# Fitting a minibinder to ribosomal protein bL9

A phenylalanine on a short helix marks this site, with a tyrosine one turn away and lysines on either side. The target is large ribosomal subunit protein bL9 from Campylobacter concisus, and the binder has 67 residues. Every structure and outcome here is a computed prediction, with no binding measurements behind it.

Target sequence: MKVLLIKDVKGLGKAGEIKEVKDGYGNNFLIGKGFAKAATPDVLRQYEAAQKRKAEELKYEIANLEKLKEELAKVTVVVKKTLGANGSLFGSVSKEEIAAELEKTHHLVVEKKAIDLDTHLKAVGLYDVSIKLGHSINATLKVDVQGE

Starting binder: MRRRRRELLRRRRRVLRQRRGVRREYFEQVRSGAANEFTREQFEYAMAIYDEDLAEIDAELAAVDAQ

Predicted starting complex, target first:
Amino acid sequence: MKVLLIKDVKGLGKAGEIKEVKDGYGNNFLIGKGFAKAATPDVLRQYEAAQKRKAEELKYEIANLEKLKEELAKVTVVVKKTLGANGSLFGSVSKEEIAAELEKTHHLVVEKKAIDLDTHLKAVGLYDVSIKLGHSINATLKVDVQGE
Amino acid sequence: MRRRRRELLRRRRRVLRQRRGVRREYFEQVRSGAANEFTREQFEYAMAIYDEDLAEIDAELAAVDAQ
């Protein structure tokens, strides 16, 4: 019988492949455990339609992230922090503060977990901060830490 | 609990029936000389999956019966 794999099967093939298998293995194991469906015209059409929708959704998501990357490259986020007695920051700049100022002043929304800080920013200055947007898309945001 | 036990027994019977079907077909291939390393590896993979399912079901049955 012919089956459409809907999951990867070790030693047989990957999801989306059509394989010819013995009827007992196909019906009892592959279909019975949900690794495959019978390769009927209706099943193939439904699978192809679902893959096309998934691909279009992914394509749209990637395009939006690339646009966000471009917008993030155009702005500088100013974070004002109180200076201590010796001129250093009273506290450090956090991911939360960067995300909040970015949304407040530039109307760009990123999750704080996407902001990649090796160390908290503890001194005034201009910093390049990496933002991991997903799908191997990384943006660079300029953060200007100022004393007040 | 009695409803859960019946469901577990139904699942167990279904897994055993499916396992038996795969096993019967494989040994027919062995007897006819159609089996090879590829078909043996597929069979062993399927048996490992069924054995894991049966072990999980039997553990749940033991837990239900202990209550």

The binder's first helix meets target K22, G24, Y25 and N28. Its second lies across target Y25, F29 and K33 and reaches the loop holding V9 and G11. Substitutions are always in the binder, and each variant is compared with the current lead, initially the starting design.

## 1. Positions 35, 42 and 50

Problem: Are A35→P, Q42→D and Y50→F bad news for predicted binding?

Solution: Yes, it suffers badly, and no reliable complex emerges. In the current lead, A35 is a loop residue without steady target contact, Q42 rests against target Y25, and Y50 hydrogen-bonds to the backbone of target N28 and F29. Proline restricts the loop, aspartate puts charge near a ring, and phenylalanine lacks the hydroxyl. Any could contribute.

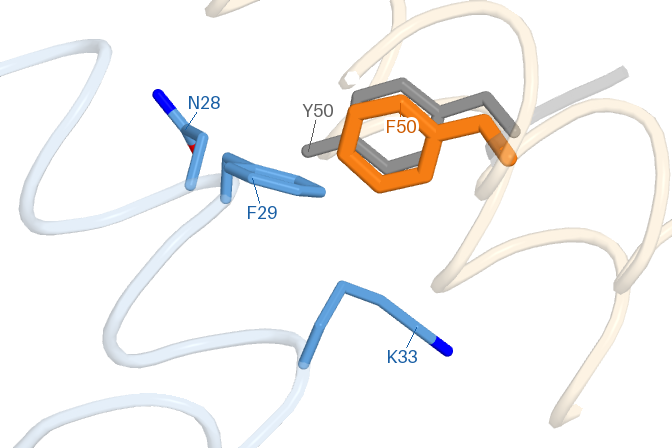
Y50→F beside target N28, F29 and K33, with the old side chain gray, the new one orange and target residues blue. In every panel, a dashed line is a polar contact in that particular model; the text counts only contacts that most of the models share.

## 2. Positions 29, 38 and 53

Problem: Are Q29→N, F38→L and D53→A likely to harm binding?

Solution: No, they are predicted to be about neutral, and the current lead stays. The shorter N29 only grazes target K22, and A53 gives up the salt bridge to target K33. Position 38 trades target G11 for Y25, while binder E41 and Q42 pick up G11. These gains may offset the losses.

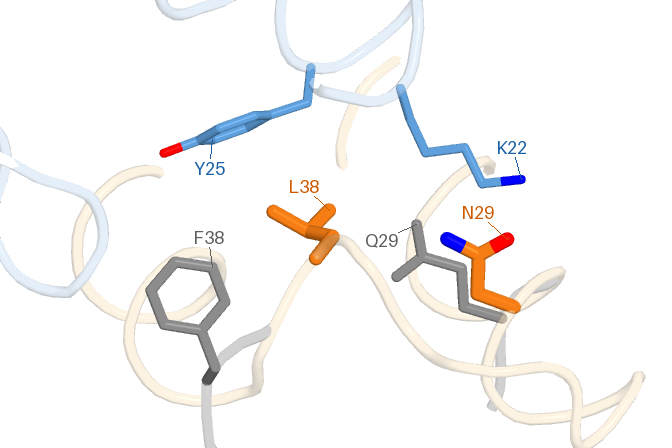
F38→L and Q29→N near target K22 and Y25, with the old binder laid onto the new pose.

## 3. Positions 34 and 50

Problem: Do A34→E and Y50→F strengthen the binder's modelled hold?

Solution: Yes, they do, and this variant becomes the current lead. Where alanine made no steady contact, E34 reaches from the loop to form a salt bridge with target K22. F50 loses the backbone hydrogen bonding but stays against target F29 and K33. The new charge pair plausibly helps, though neither substitution is tested alone.

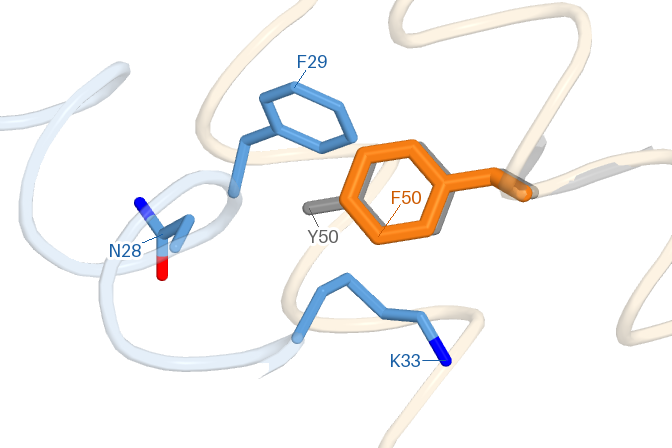
Y50→F beside target N28, F29 and K33.

## 4. Positions 25, 38 and 46

Problem: Would E25→D, F38→L and A46→Y disrupt predicted binding?

Solution: Yes, severely, leaving the binder's placement uncertain. Binder E25 hydrogen-bonds to the backbone of target G24 and Y25, which the shorter aspartate may not reach. A46 sits against target F29, where tyrosine may find no room. F38 only brushes target G11, and its replacement was tolerated in variant 2.

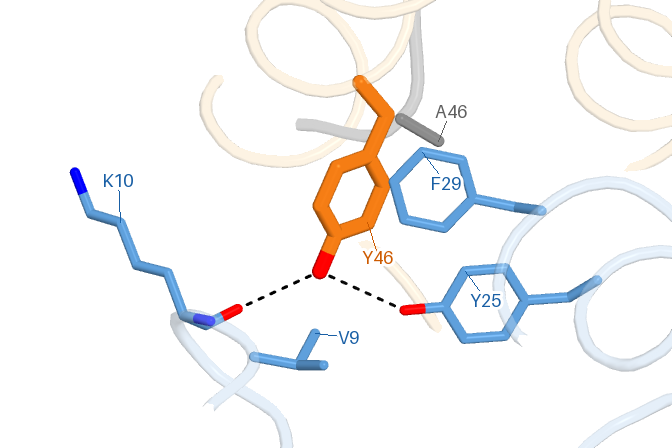
A46→Y near target V9, K10, Y25 and F29.

## 5. Positions 45, 48 and 49

Problem: Are Y45→F, A48→K and I49→M bad news for modelled binding?

Solution: Yes, it weakens. F45 keeps the tyrosine's contacts with target V9, K10 and F29, and position 48 stays clear of the target. M49 extends beyond target F29 to K33 and F35. The contacts do not explain the decline, but touching more residues is evidently no guarantee of improvement.

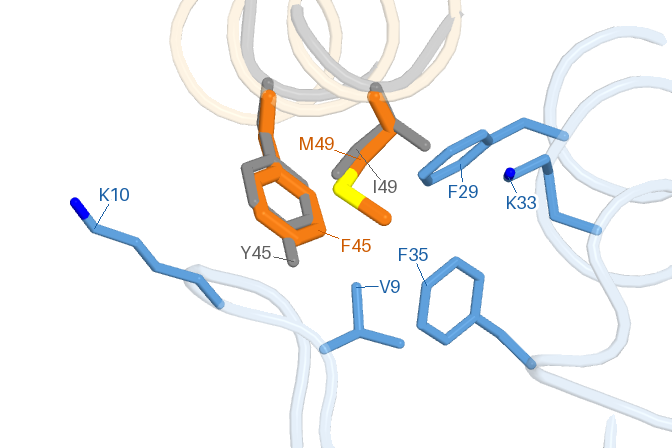
Y45→F and I49→M among target V9, K10, F29, K33 and F35.

## 6. Positions 49 and 53

Problem: Are I49→Y and D53→T likely to harm binding?

Solution: Yes, the predicted harm is large, with no dependable docking. Threonine cannot replace the salt bridge from D53 to target K33, but variant 2 survived that loss. Suspicion therefore leans toward the bulky tyrosine, placed where isoleucine fits against target F29.

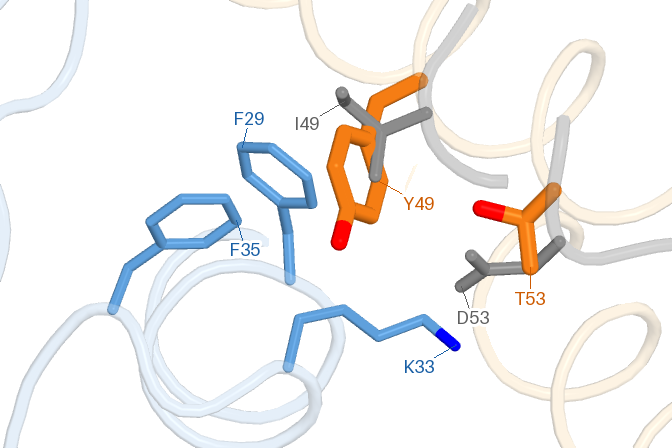
I49→Y and D53→T near target F29, K33 and F35.

## 7. Positions 22 and 50

Problem: Do V22→M and F50→W strengthen the predicted grip?

Solution: No, it becomes far weaker, and the model cannot place the binder with confidence. V22 nestles among target Y25, N28 and F29, while F50 lies against target F29 and K33. Both replacements are larger and may overfill the space around that phenylalanine.

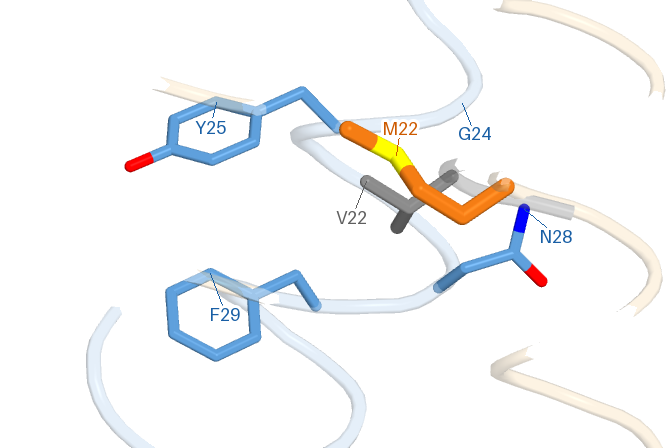
V22→M near target G24, Y25, N28 and F29.

## 8. Positions 25 and 50

Problem: Would E25→D and F50→L disrupt modelled binding?

Solution: Yes, heavily, and no clear binding mode remains. Aspartate keeps the charge of binder E25 but shortens its reach toward the target backbone. Leucine stays hydrophobic but removes the flat ring lying against target F29 and K33. Shape may matter as much as chemical class.

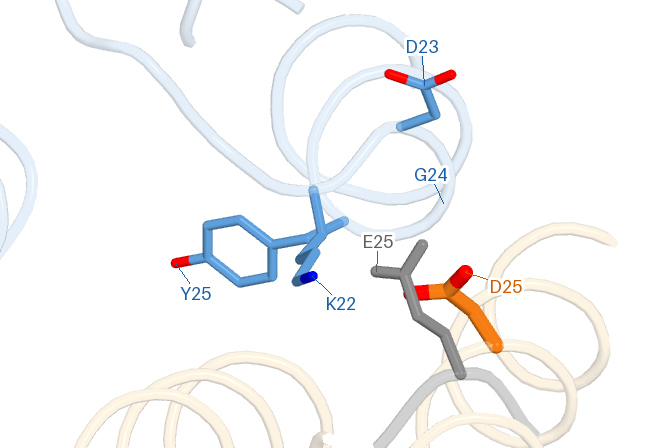
E25→D near target K22, D23, G24 and Y25.

## 9. Positions 18 and 25

Problem: Are Q18→G and E25→K bad news for predicted binding?

Solution: Yes, it falls sharply, without a trustworthy pose. Glycine removes the side chain touching target N28 and tends to loosen helices. Lysine cannot accept the backbone hydrogen bonds that glutamate does, and it brings positive charge near target K22.

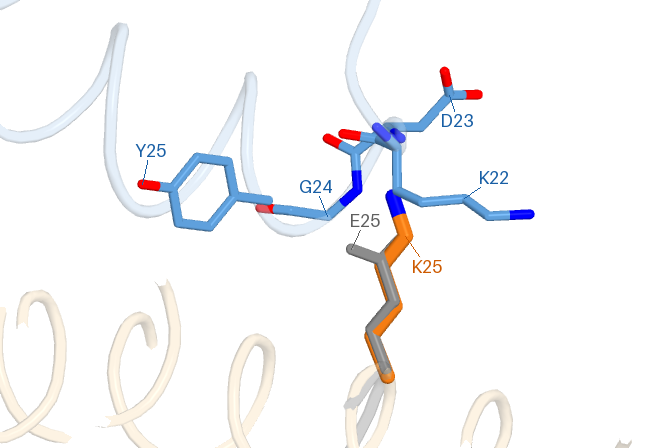
E25→K near target K22, D23, G24 and Y25, with the variant laid onto the earlier pose.

## 10. Positions 45, 46 and 53

Problem: Are Y45→Q, A46→M and D53→H likely to harm binding?

Solution: Yes, the expected damage is large, and the docking is unresolved. Glutamine removes a ring spanning target V9, K10 and F29. Methionine may crowd target F29 where alanine fits, and histidine gives up the negative charge facing target K33.

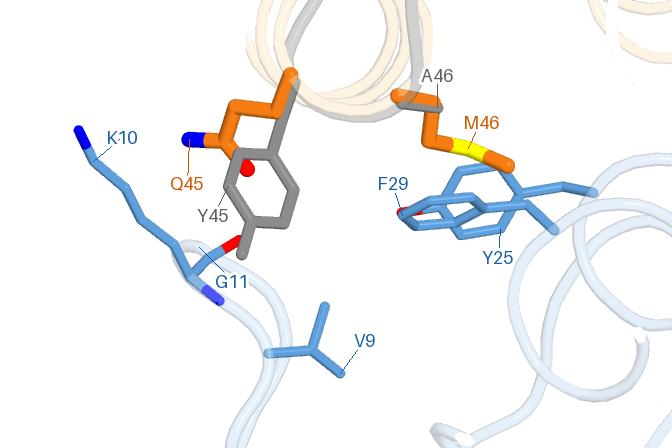
A46→M and Y45→Q near target V9, K10, G11, Y25 and F29, overlaid on the earlier pose.

## 11. Positions 18, 25 and 50

Problem: Do Q18→V, E25→Y and F50→L strengthen the computed hold?

Solution: No, it is much weaker, with no credible arrangement of the chains. Valine shortens the side chain meeting target N28, and leucine again removes the ring beside target F29. Tyrosine replaces the carboxylate at the target backbone with a bulky neutral group, probably a poor match.

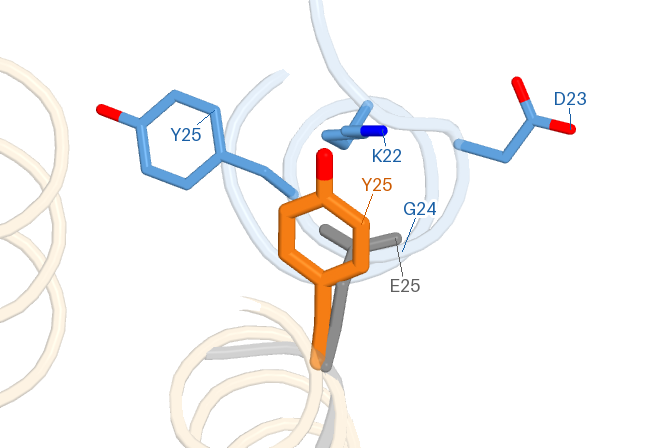
E25→Y near target K22, D23, G24 and Y25, overlaid on the earlier pose.

## 12. Positions 25, 45 and 46

Problem: Would E25→Y, Y45→V and A46→Y disrupt predicted binding?

Solution: Yes, drastically, and the pose is again unreliable. Besides losing the glutamate's hydrogen bonds, this variant shrinks position 45 and enlarges position 46, both neighbors of target F29. A ring at 46 seems unlikely to replace one that reaches target V9 and K10 from 45.

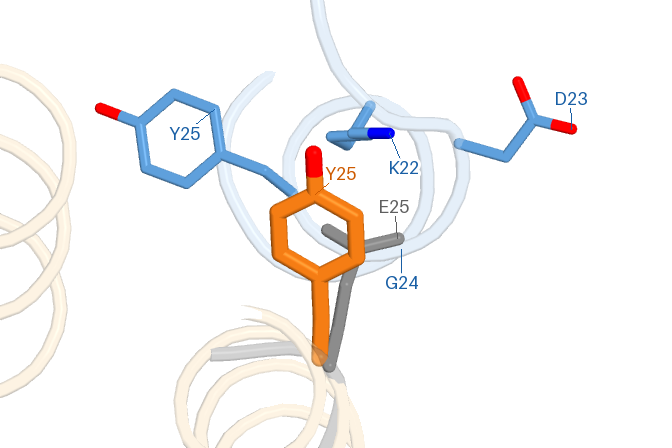
E25→Y beside target K22, D23, G24 and Y25, with the variant placed on the earlier pose.

## 13. Positions 29, 43 and 48

Problem: Are Q29→M, F43→Y and A48→L bad news for predicted binding?

Solution: No, good news: it rises, and this variant becomes the current lead. M29 keeps the contact with target K22, and methionine may suit the hydrocarbon stem of that lysine. Positions 43 and 48 make no steady target contact before or after. Binder Q42 gains a hydrogen bond to the backbone of target G11, so the benefit may be partly indirect.

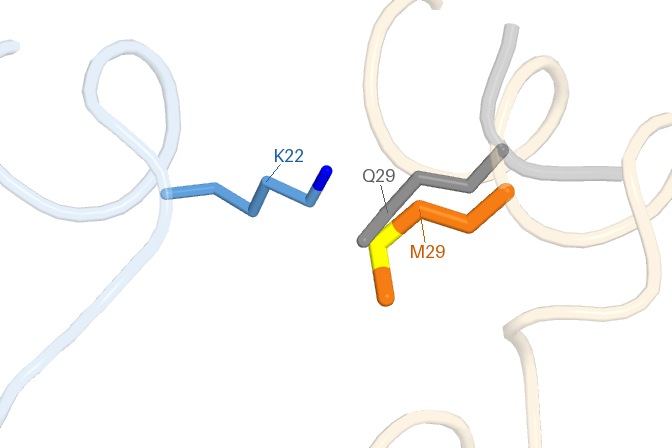
Q29→M beside target K22.

## 14. Positions 21 and 29

Problem: Are G21→L and M29→W likely to harm binding?

Solution: Yes, the prediction is far worse. L21 settles against target N28, which glycine only skimmed, and W29 still meets target K22. These contacts do not account for the drop, although either larger side chain might strain the fit.

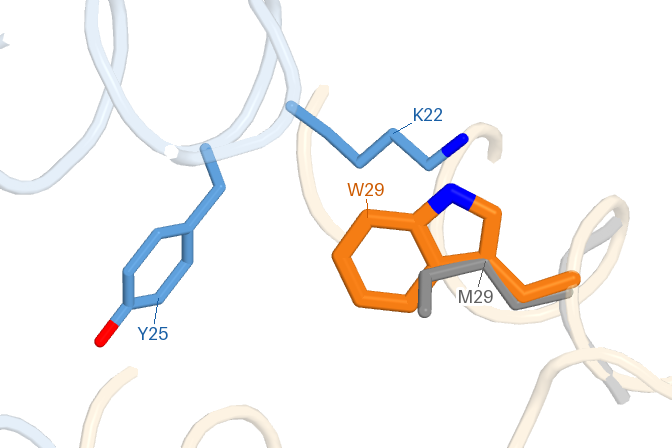
M29→W near target K22 and Y25.

## 15. Positions 29, 42 and 45

Problem: Do M29→Q, Q42→F and Y45→L strengthen the modelled hold?

Solution: No, it weakens greatly, and no convincing complex forms. Glutamine at 29 served in earlier leads, so the other substitutions look more suspect. Phenylalanine cannot make the hydrogen bond from Q42 to target G11, and leucine offers less surface to target V9, K10 and F29.

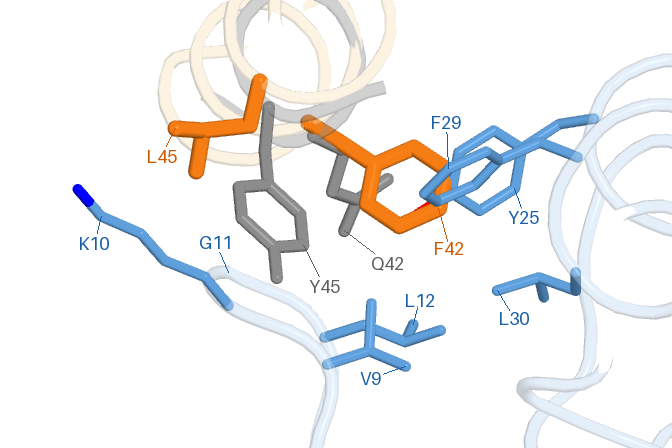
Q42→F and Y45→L near target V9, K10, G11, L12, Y25 and F29, overlaid on the earlier pose.

## 16. Positions 25, 34 and 41

Problem: Would E25→D, E34→W and E41→L disrupt computed binding?

Solution: Yes, severely, leaving the binder's position in doubt. Binder E25 is again shortened, tryptophan removes the salt bridge to target K22, and leucine replaces the glutamate touching target G11. The binder also loses negative charge opposite a lysine-rich site, which may add to the cost.

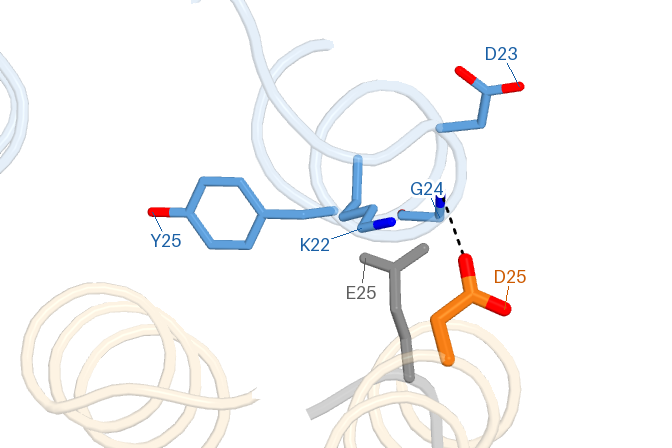
E25→D near target K22, D23, G24 and Y25.

## 17. Positions 25, 45 and 53

Problem: Are E25→W, Y45→L and D53→A bad news for predicted binding?

Solution: Yes, it suffers greatly, and no pose can be trusted. Tryptophan cannot accept the glutamate's backbone hydrogen bonds, and leucine removes the ring over target V9, K10 and F29. Losing the salt bridge to target K33 seems the lesser concern, given variant 2.

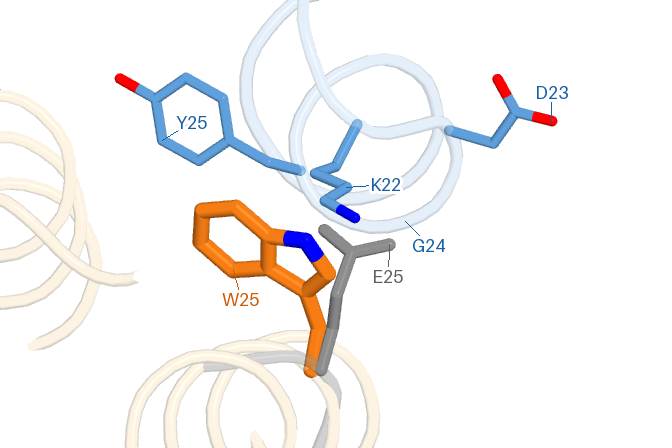
E25→W near target K22, D23, G24 and Y25, overlaid on the earlier pose.

## 18. Positions 21, 38 and 49

Problem: Are G21→V, F38→E and I49→V likely to harm binding?

Solution: No, they are predicted to help, and this variant becomes the current lead. V21 rests against target N28 as binder V22 loses that contact. E38 brushes target G11, where phenylalanine had no steady contact, and V49 keeps target F29. Binder Q42 now reaches target L12, while Y43 and A46 meet target Y25. The smaller valine at 49 may let the second helix sit closer, but its share is not isolated.

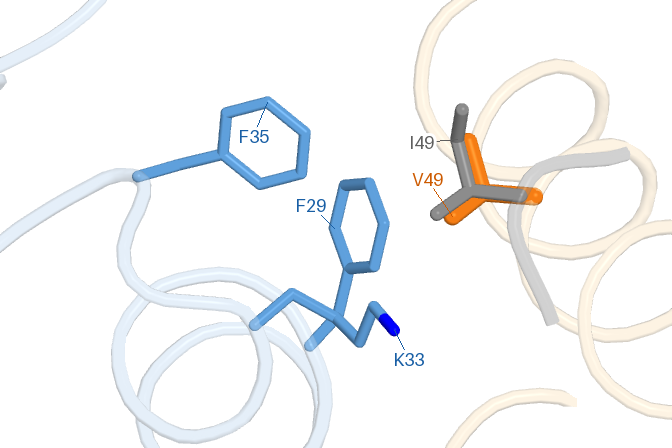
I49→V near target F29, K33 and F35.

## What this target wants

Variant 18 is the best design, with a confidently modelled interface and far better predicted binding than the start. It carries A34→E, Y50→F, Q29→M, F43→Y, A48→L, G21→V, F38→E and I49→V.

Final binder: MRRRRRELLRRRRRVLRQRRVVRREYFEMVRSGEANEETREQYEYAMLVFDEDLAEIDAELAAVDAQ

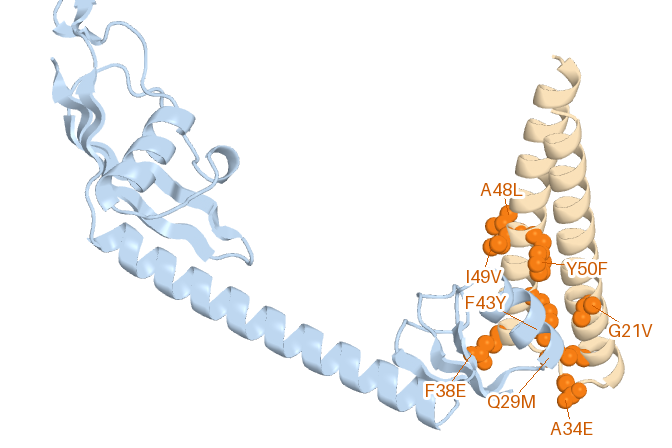
The final complex, with the target pale blue, the binder pale orange and changed side chains as orange spheres.

The predictions favor a close hydrophobic fit around target Y25 and F29: compact binder residues at 22, 46 and 49, flanked by tyrosine at 45 and phenylalanine at 50. On the first helix, Q18 and V21 meet target N28.

They also favor polar side chains that reach the target backbone, with glutamate at binder position 25 for target G24 and Y25, and glutamine at 42 for target G11. Every variant replacing either fares far worse, though always alongside other substitutions. Target K22 is well served by binder M29 and E34, while the salt bridge from binder D53 to target K33 appears more negotiable.

The changes to avoid, by these predictions, are shortening or replacing binder E25, stripping the rings from 45 or 50, putting tryptophan at 29 or 50, and adding bulk at 22, 46 or 49.